The starting design was a 118-residue nanobody directed at a polymerase nucleotidyl transferase domain-containing protein from an Actinomycetes bacterium. It sat against a mostly helical, glutamate-rich surface. All structures and binding effects here were computed, not measured, and may be mistaken.

Target sequence: MKNKLEELKVERVTIIELAKKHKAFNVAVFGSVARGNENSKSDIDFLVDFELGASLIDQAALRIDLCELLETEIDLISRKALRASDRNILQDAIYI

Starting nanobody: QVQLQESGGGLVQAGGSLRLSCAASGTLTRKNVMGWYRQAPGKEREFVATIYSIGFANYADSVKGRFTISRDNAKNTVYLQMNSLKPEDTAVYYCAVRRLGSPEPDYWGQGTQVTVSS

Computed backbone of the complex, before any changes:
């Protein structure tokens, strides 16, 4: 019926508020969901920025909360943690 | 098939409180979002609050701090605690259920009247 990206956009407000709770912003998806070639078993790959003062605890808590909210496997990467070899992630990313 | 039954509406003075309940009969999907909407006379139905199965809730700005949504997953029941009620809260309140990822509710209740007198 709808692809996972459209389903995520239905939950956009909640995802953004949950990110704010954990000092995160600029929430985007990448990987198979962003490219539109996901299947029902695909992880959802999130790319975010964290505010100055956020910690690895915030990142871990956000990943767990997104996994619980969306009831699927979540990969969560900070934009700051991307290496030069990860440029395709930046180009594929779609802000939600 | 899912049927939603609201209860707890009534007449209350401004500043008062009411607690609405909505029980779902039938089988709900695991990934569901339950919520409350309201419709005042002559106005469109508007969002009030939703709650995810994991307990995370969203509220309309007009009710934040005054209303609290909660749910009992074992009973498939959602509640709306309404405090500090105002005449503007007068409406028919509808319970609704949607699937996660779906923009529109799959099921609606019949509604319960809440009337707040000044």

Numbering runs sequentially along each chain, without an antibody scheme. In the nanobody's CDR2, Y52 hydrogen-bonded to target E11 and T14 and lay against L69. Binder S53 and N58 hydrogen-bonded to target E71 and T14, respectively, while I54 covered target E68 and L69, and F56 covered T14 and L18. In CDR3, R98 formed a salt bridge with target E11, which also met binder L100 and the G101 backbone. Binder P103 rested on target V10, and K31 in CDR1 reached target E71.

Each variant was built from, and compared with, the best design so far, called the incumbent. All replacements were in the binder.

## Variant 1

Replacing R with L at position 98 and S with R at position 102 had a strongly negative predicted effect. In CDR3, L98 lost the salt bridge to target E11 and found no steady partner. R102 only grazed target V10 and E11, as serine had, so the relocated charge apparently offered no substitute.

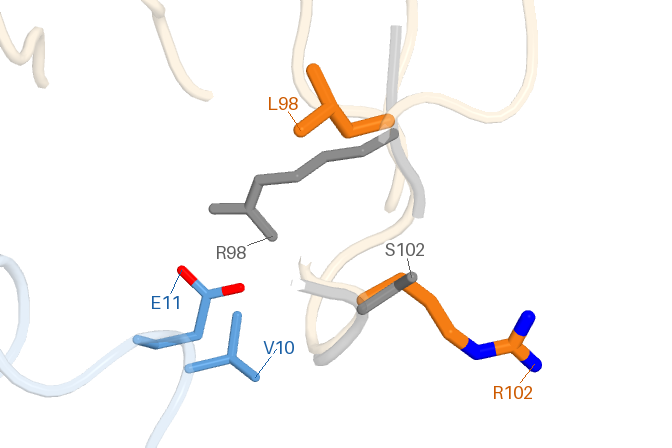
Replacements at 98 (R to L) and 102 (S to R) near target V10 and E11, with old side chains gray, new ones orange and target residues blue. In every panel, a dashed line is a polar contact in that particular model; the discussion ignores those that don't recur across predictions.

## Variant 2

Y to W at position 52 was far inferior by the score. Tryptophan still hydrogen-bonded to target E11 and touched T14 and L69, but the hydrogen bonds to T14 from both this position and binder N58 disappeared. A bulkier ring without a hydroxyl probably fitted this polar network poorly.

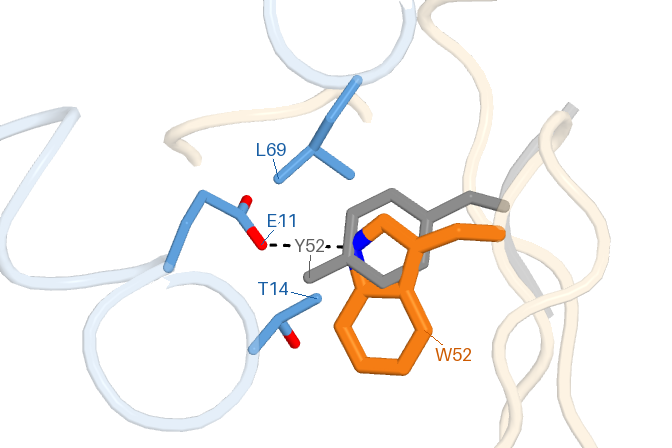
Y to W at position 52, with target E11, T14 and L69.

## Variant 3

For F to L at position 56 with G to A at position 101, the predicted effect was negative. Leucine still met target T14 and L18, while alanine kept the backbone hydrogen bond to target E11 and added contact with E7. These contacts did not explain the decline.

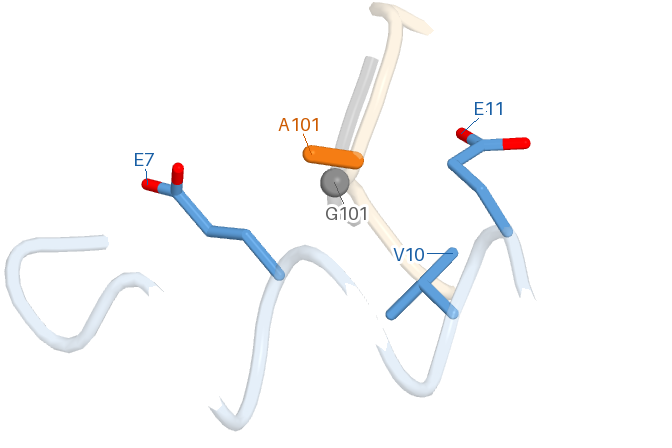
G to A at position 101, with target E7, V10 and E11.

## Variant 4

N to D at position 58 proved far inferior by the score. Asparagine had hydrogen-bonded to target T14, whereas the variant could not be placed reliably on the target. Aspartate lacks the amide's hydrogen-bond donor and brings negative charge to an acidic surface, and either might have mattered.

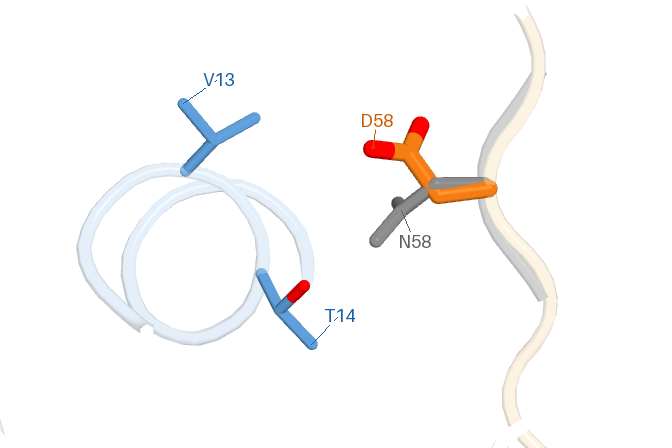
N to D at position 58, overlaid on the earlier pose, with target V13 and T14.

## Variant 5

R to N at position 98 and L to R at position 100 together had a large negative predicted effect. The modelled binding position became uncertain, so no new contacts could be trusted. The pair removed both the arginine that bridged to target E11 and the leucine lying against target E11 and L70, and their costs could not be separated.

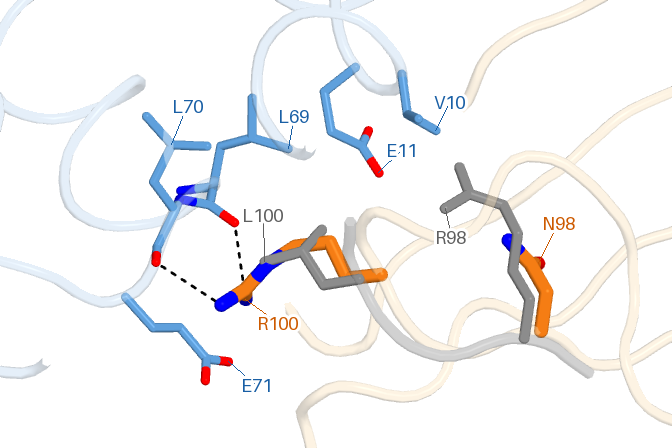
Replacements at 98 (R to N) and 100 (L to R), with target E11, L69, L70 and E71.

## Variant 6

G to F at position 101 was superior by the score and became the incumbent. The backbone hydrogen bond to target E11 survived, and the new ring spread across target E7, E11 and L70. Covering surface that glycine had left open likely outweighed binder K31's reduced contact with target E71.

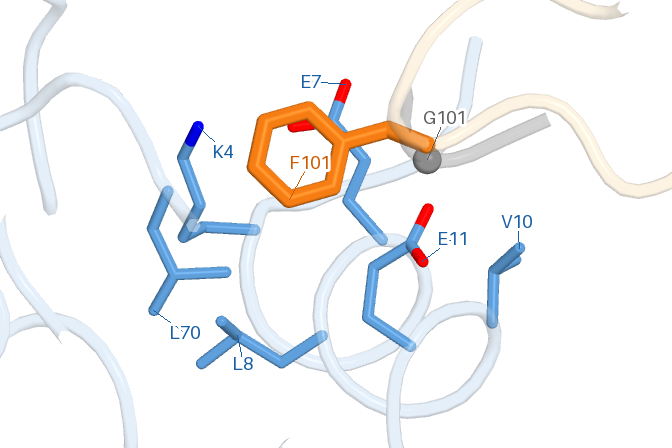
G to F at position 101, with target E7, E11 and L70.

## Variant 7

The predicted effect of I to N at position 54 with F to R at position 56 was negative. Asparagine only skimmed target E68 and L69, where isoleucine had sat snugly. Phenylalanine, in this incumbent, touched target L18, D65 and L69; arginine met T14 and L18 but brought its charge near target K21. Repulsion and lost hydrophobic contact may both have contributed, despite added contacts with target E71 elsewhere.

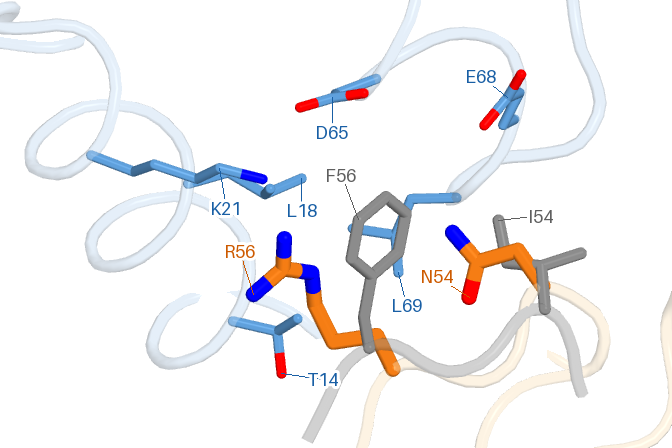
Replacements at 54 (I to N) and 56 (F to R), with target L18, K21, E68 and L69.

## Variant 8

With K to Y at position 31 and I to L at position 54, the design was much inferior by the score. Tyrosine lost lysine's faint contact with target E71. Residue 54 moved from target E68 and L69 to V13, and binder P103 left target V10. This suggested a shift of the whole binder, attributable to neither replacement alone.

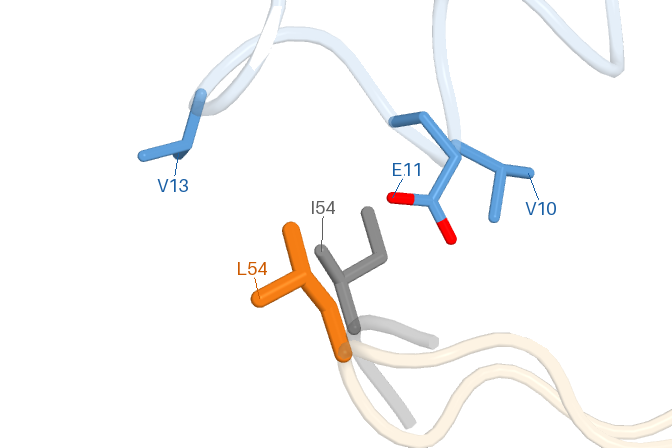
I to L at position 54, with the old binder overlaid on the new pose and target V10, E11 and V13.

## Variant 9

L to K at position 100, paired with P to I at position 103, gave a strongly negative predicted effect. Lysine gained a salt bridge to target E71 and a hydrogen bond to the L69 backbone, but gave up leucine's contacts with E11 and L70. Isoleucine stayed on target V10, and binder F101 gained a backbone hydrogen bond to target K2. Exposed polar bonds compete with water and may not have repaid the lost packing.

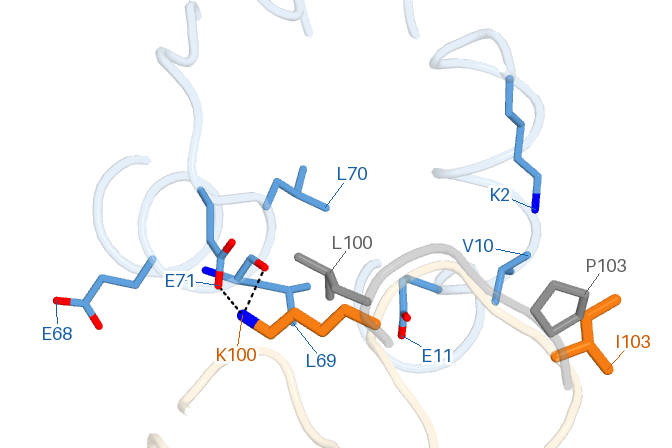
Replacements at 100 (L to K) and 103 (P to I), with target V10, E11, L69, L70 and E71.

## Variant 10

Y to K at position 52 and I to Q at position 54 left the design far inferior by the score. No dependable arrangement of the complex emerged. Both original side chains had rested on target L69, and tyrosine had also bonded to E11 and T14, so two flexible polar substitutes plausibly undermined CDR2's footing.

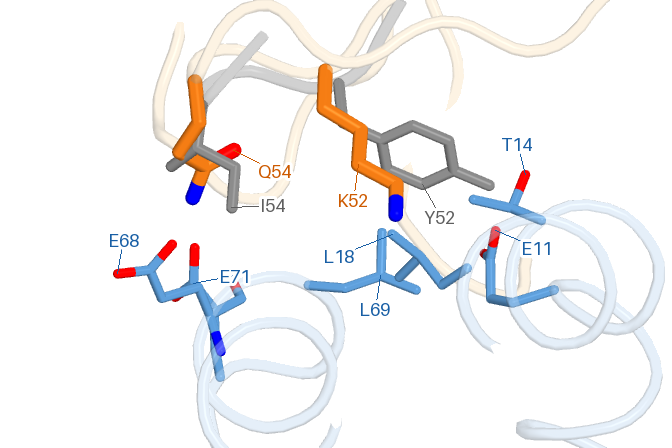
Replacements at 52 (Y to K) and 54 (I to Q), overlaid on the earlier pose, with target E11, T14, E68 and L69.

## Variant 11

For K to N at position 31 with N to R at position 58, the predicted effect was positive, and both entered the incumbent. N31 hydrogen-bonded to target E71, which lysine had only brushed, although binder R30 lost its salt bridge there. R58 turned marginal contacts into packing along target V13, T14 and E17, with a hydrogen bond to T14. Its length and charge seemed suited to this acidic helix, but its contribution was not isolated.

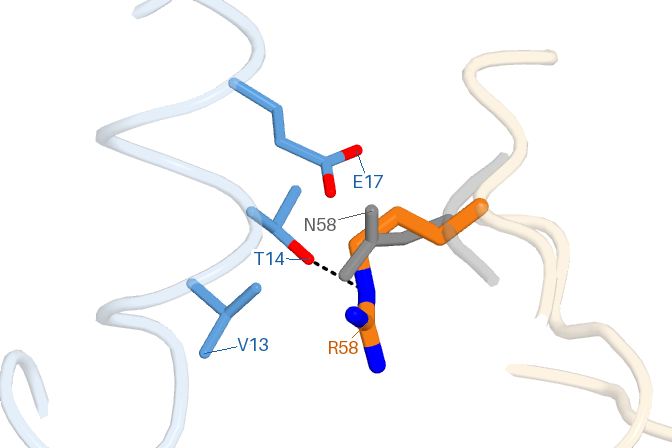
N to R at position 58, with target V13, T14 and E17.

## Variant 12

Alone, F to L at position 56 had essentially no predicted effect and was not kept. Leucine retained target T14 but lost E17 and L18. Meanwhile binder R58 traded its hydrogen bond to target T14 for a salt bridge with E17, perhaps offsetting the loss.

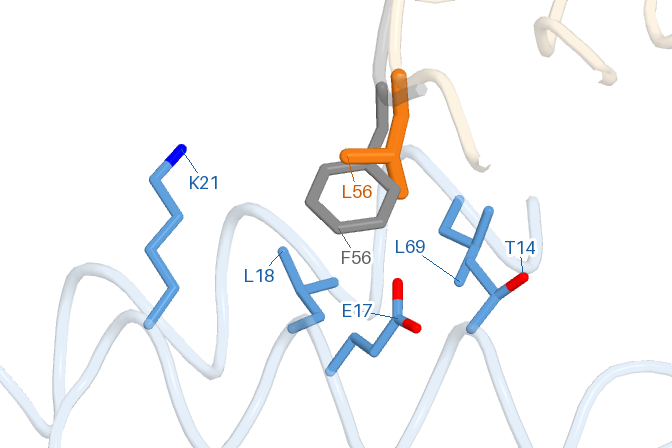
F to L at position 56, with target T14, E17 and L18.

## Variant 13

F to L at position 101 was inferior by the score. Leucine preserved the backbone hydrogen bond to target E11 and the contacts with E7 and E11, but fell short of L70. The ring's reach to this hydrophobic partner therefore seemed to matter.

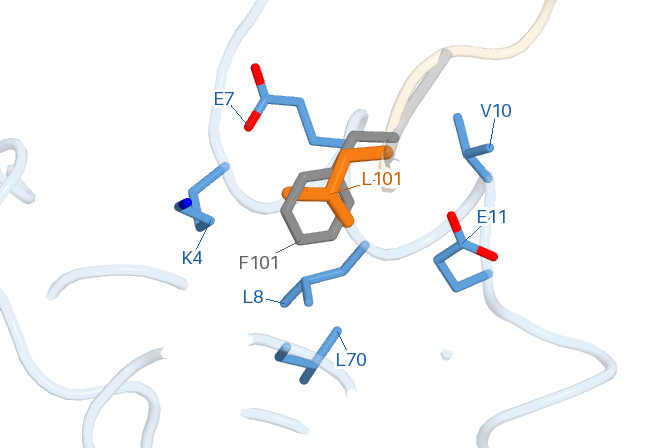
F to L at position 101, with target E7, E11 and L70.

## Variant 14

I to M at position 54 with S to V at position 102 had a positive predicted effect, and both were carried forward. Methionine covered target E68 and L69 as isoleucine had, and valine, like serine, scarcely reached the target. Binder L100 gained contact with target E71 while binder N31 lost its hold there. The contacts offered no clear reason for the gain.

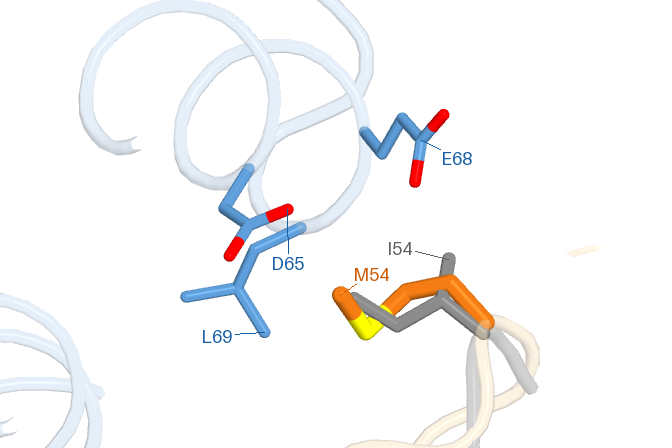
I to M at position 54, with target D65, E68 and L69.

## Variant 15

P to I at position 103 was about level by the score, so proline stayed. Isoleucine touched target V10 more lightly, suggesting a tolerant position. This also pointed to K100 as the likelier liability in variant 9, though the background differed.

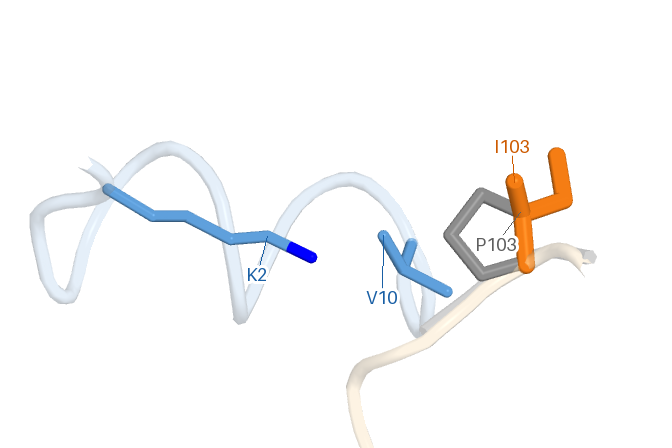
P to I at position 103, with target K2 and V10.

## Variant 16

The combination of R to H at position 30 and Y to V at position 52 was inferior by the score. Histidine hydrogen-bonded to target E71, which arginine had hardly reached, and binder N31 and M54 gained contacts. However, valine kept only target L69, forfeiting tyrosine's bonds to E11 and T14. Binder R58 also lost its bond to target T14, and L100 left target L70 and E71. Peripheral gains apparently could not make up for these central losses.

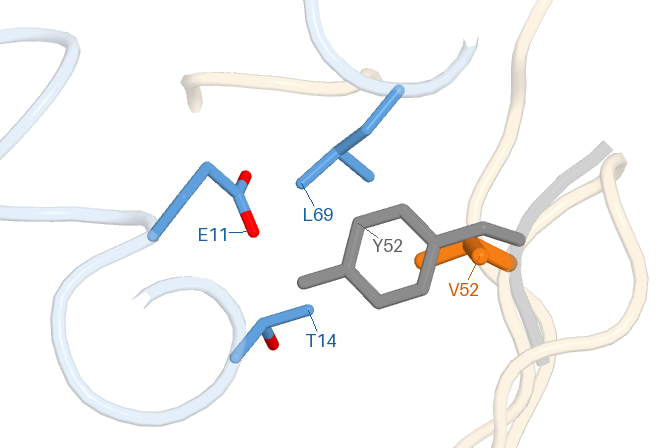
Y to V at position 52, with target E11, T14 and L69.

## Variant 17

A negative predicted effect followed L to F at position 100. The ring kept target E11 and L70 but exchanged E71 for L69. Binder F56 also moved from target T14 and E17 to D65 and L69, so the extra bulk may have disturbed the wider fit.

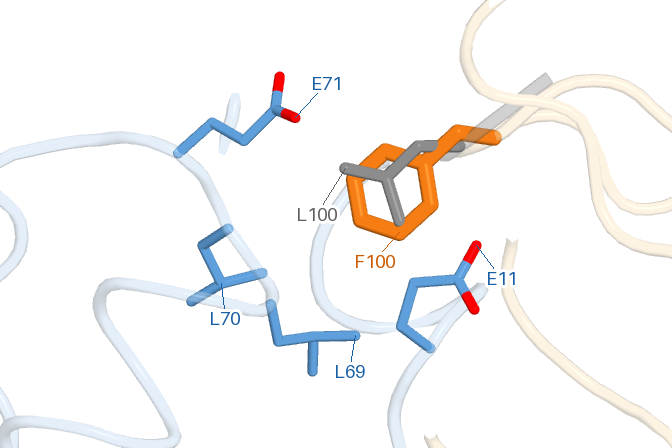
L to F at position 100, with target E11, L69, L70 and E71.

## Variant 18

F to I at position 101 came out far inferior by the score. The backbone hydrogen bond to target E11 remained, but the side chain now rested only on E7, and binder L100 lost target E71. Short, branched isoleucine apparently could not span the patch from target E7 to L70.

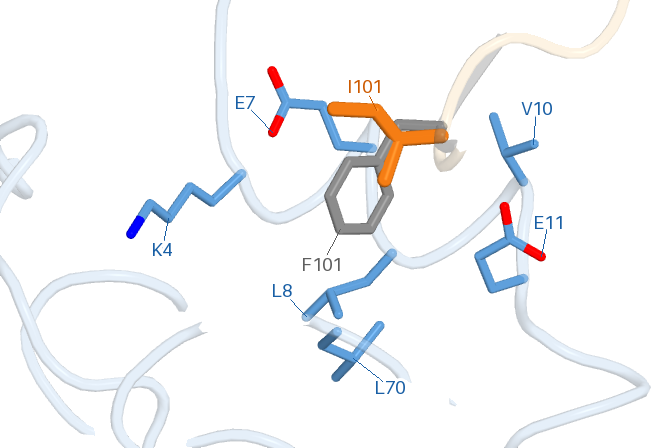
F to I at position 101, with target E7, E11 and L70.

## Variant 19

N to R at position 31 with V to S at position 102 was neutral in predicted effect, and the incumbent remained. Arginine lay against target E71 and hydrogen-bonded to its backbone, where asparagine had made only glancing contact. Serine, like valine, stayed at the margin near target V10. Binder R30 and M54 added contacts with target E71 and D65, respectively, without net benefit.

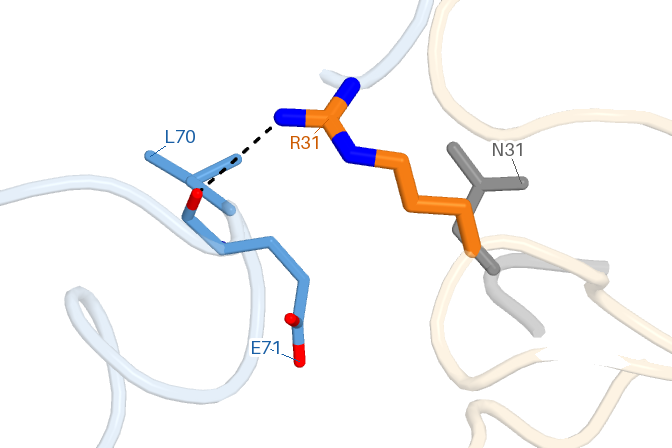
N to R at position 31, with target L70 and E71.

## The final design

The best design overall was variant 14, carrying N31, M54, R58, F101 and V102. It was far superior to the start by the score, and its interface was predicted with confidence.

Final nanobody: QVQLQESGGGLVQAGGSLRLSCAASGTLTRNNVMGWYRQAPGKEREFVATIYSMGFARYADSVKGRFTISRDNAKNTVYLQMNSLKPEDTAVYYCAVRRLFVPEPDYWGQGTQVTVSS

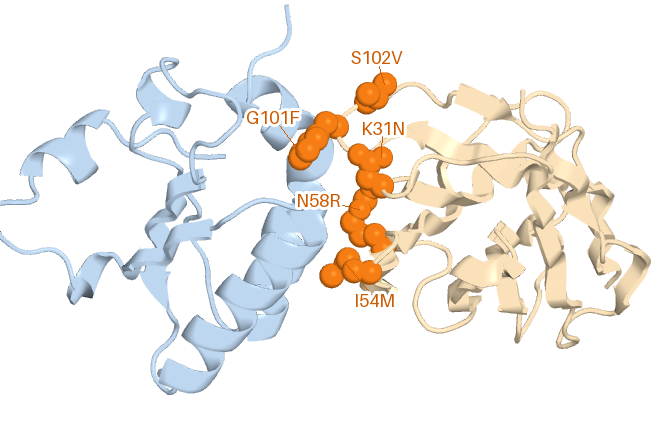
The final complex, with the target pale blue, the binder pale orange and side chains differing from the start as orange spheres.

The predictions favored a binder centred on target E11 and T14 that also covered L69 and L70. Binder Y52 hydrogen-bonded to both central residues, while R98 and the backbone at 101 also engaged target E11. Phenylalanine was preferred at 101, spanning target E7 to L70, beside leucine at 100. In CDR2, the favored combination put methionine at 54 against target E68 and L69, a hydrophobic residue at 56, and arginine at 58 along target V13, T14 and E17. Binder positions 31, 102 and 103 appeared more permissive.

Single replacements argued against tryptophan at 52, aspartate at 58, phenylalanine at 100, and leucine or isoleucine at 101. Paired replacements suggested, less conclusively, avoiding the loss of R98, polar residues at 54, and positive charge at 56 or 100. Even on this acidic surface, the predictions favored positive charge only where it left the hydrophobic contacts intact.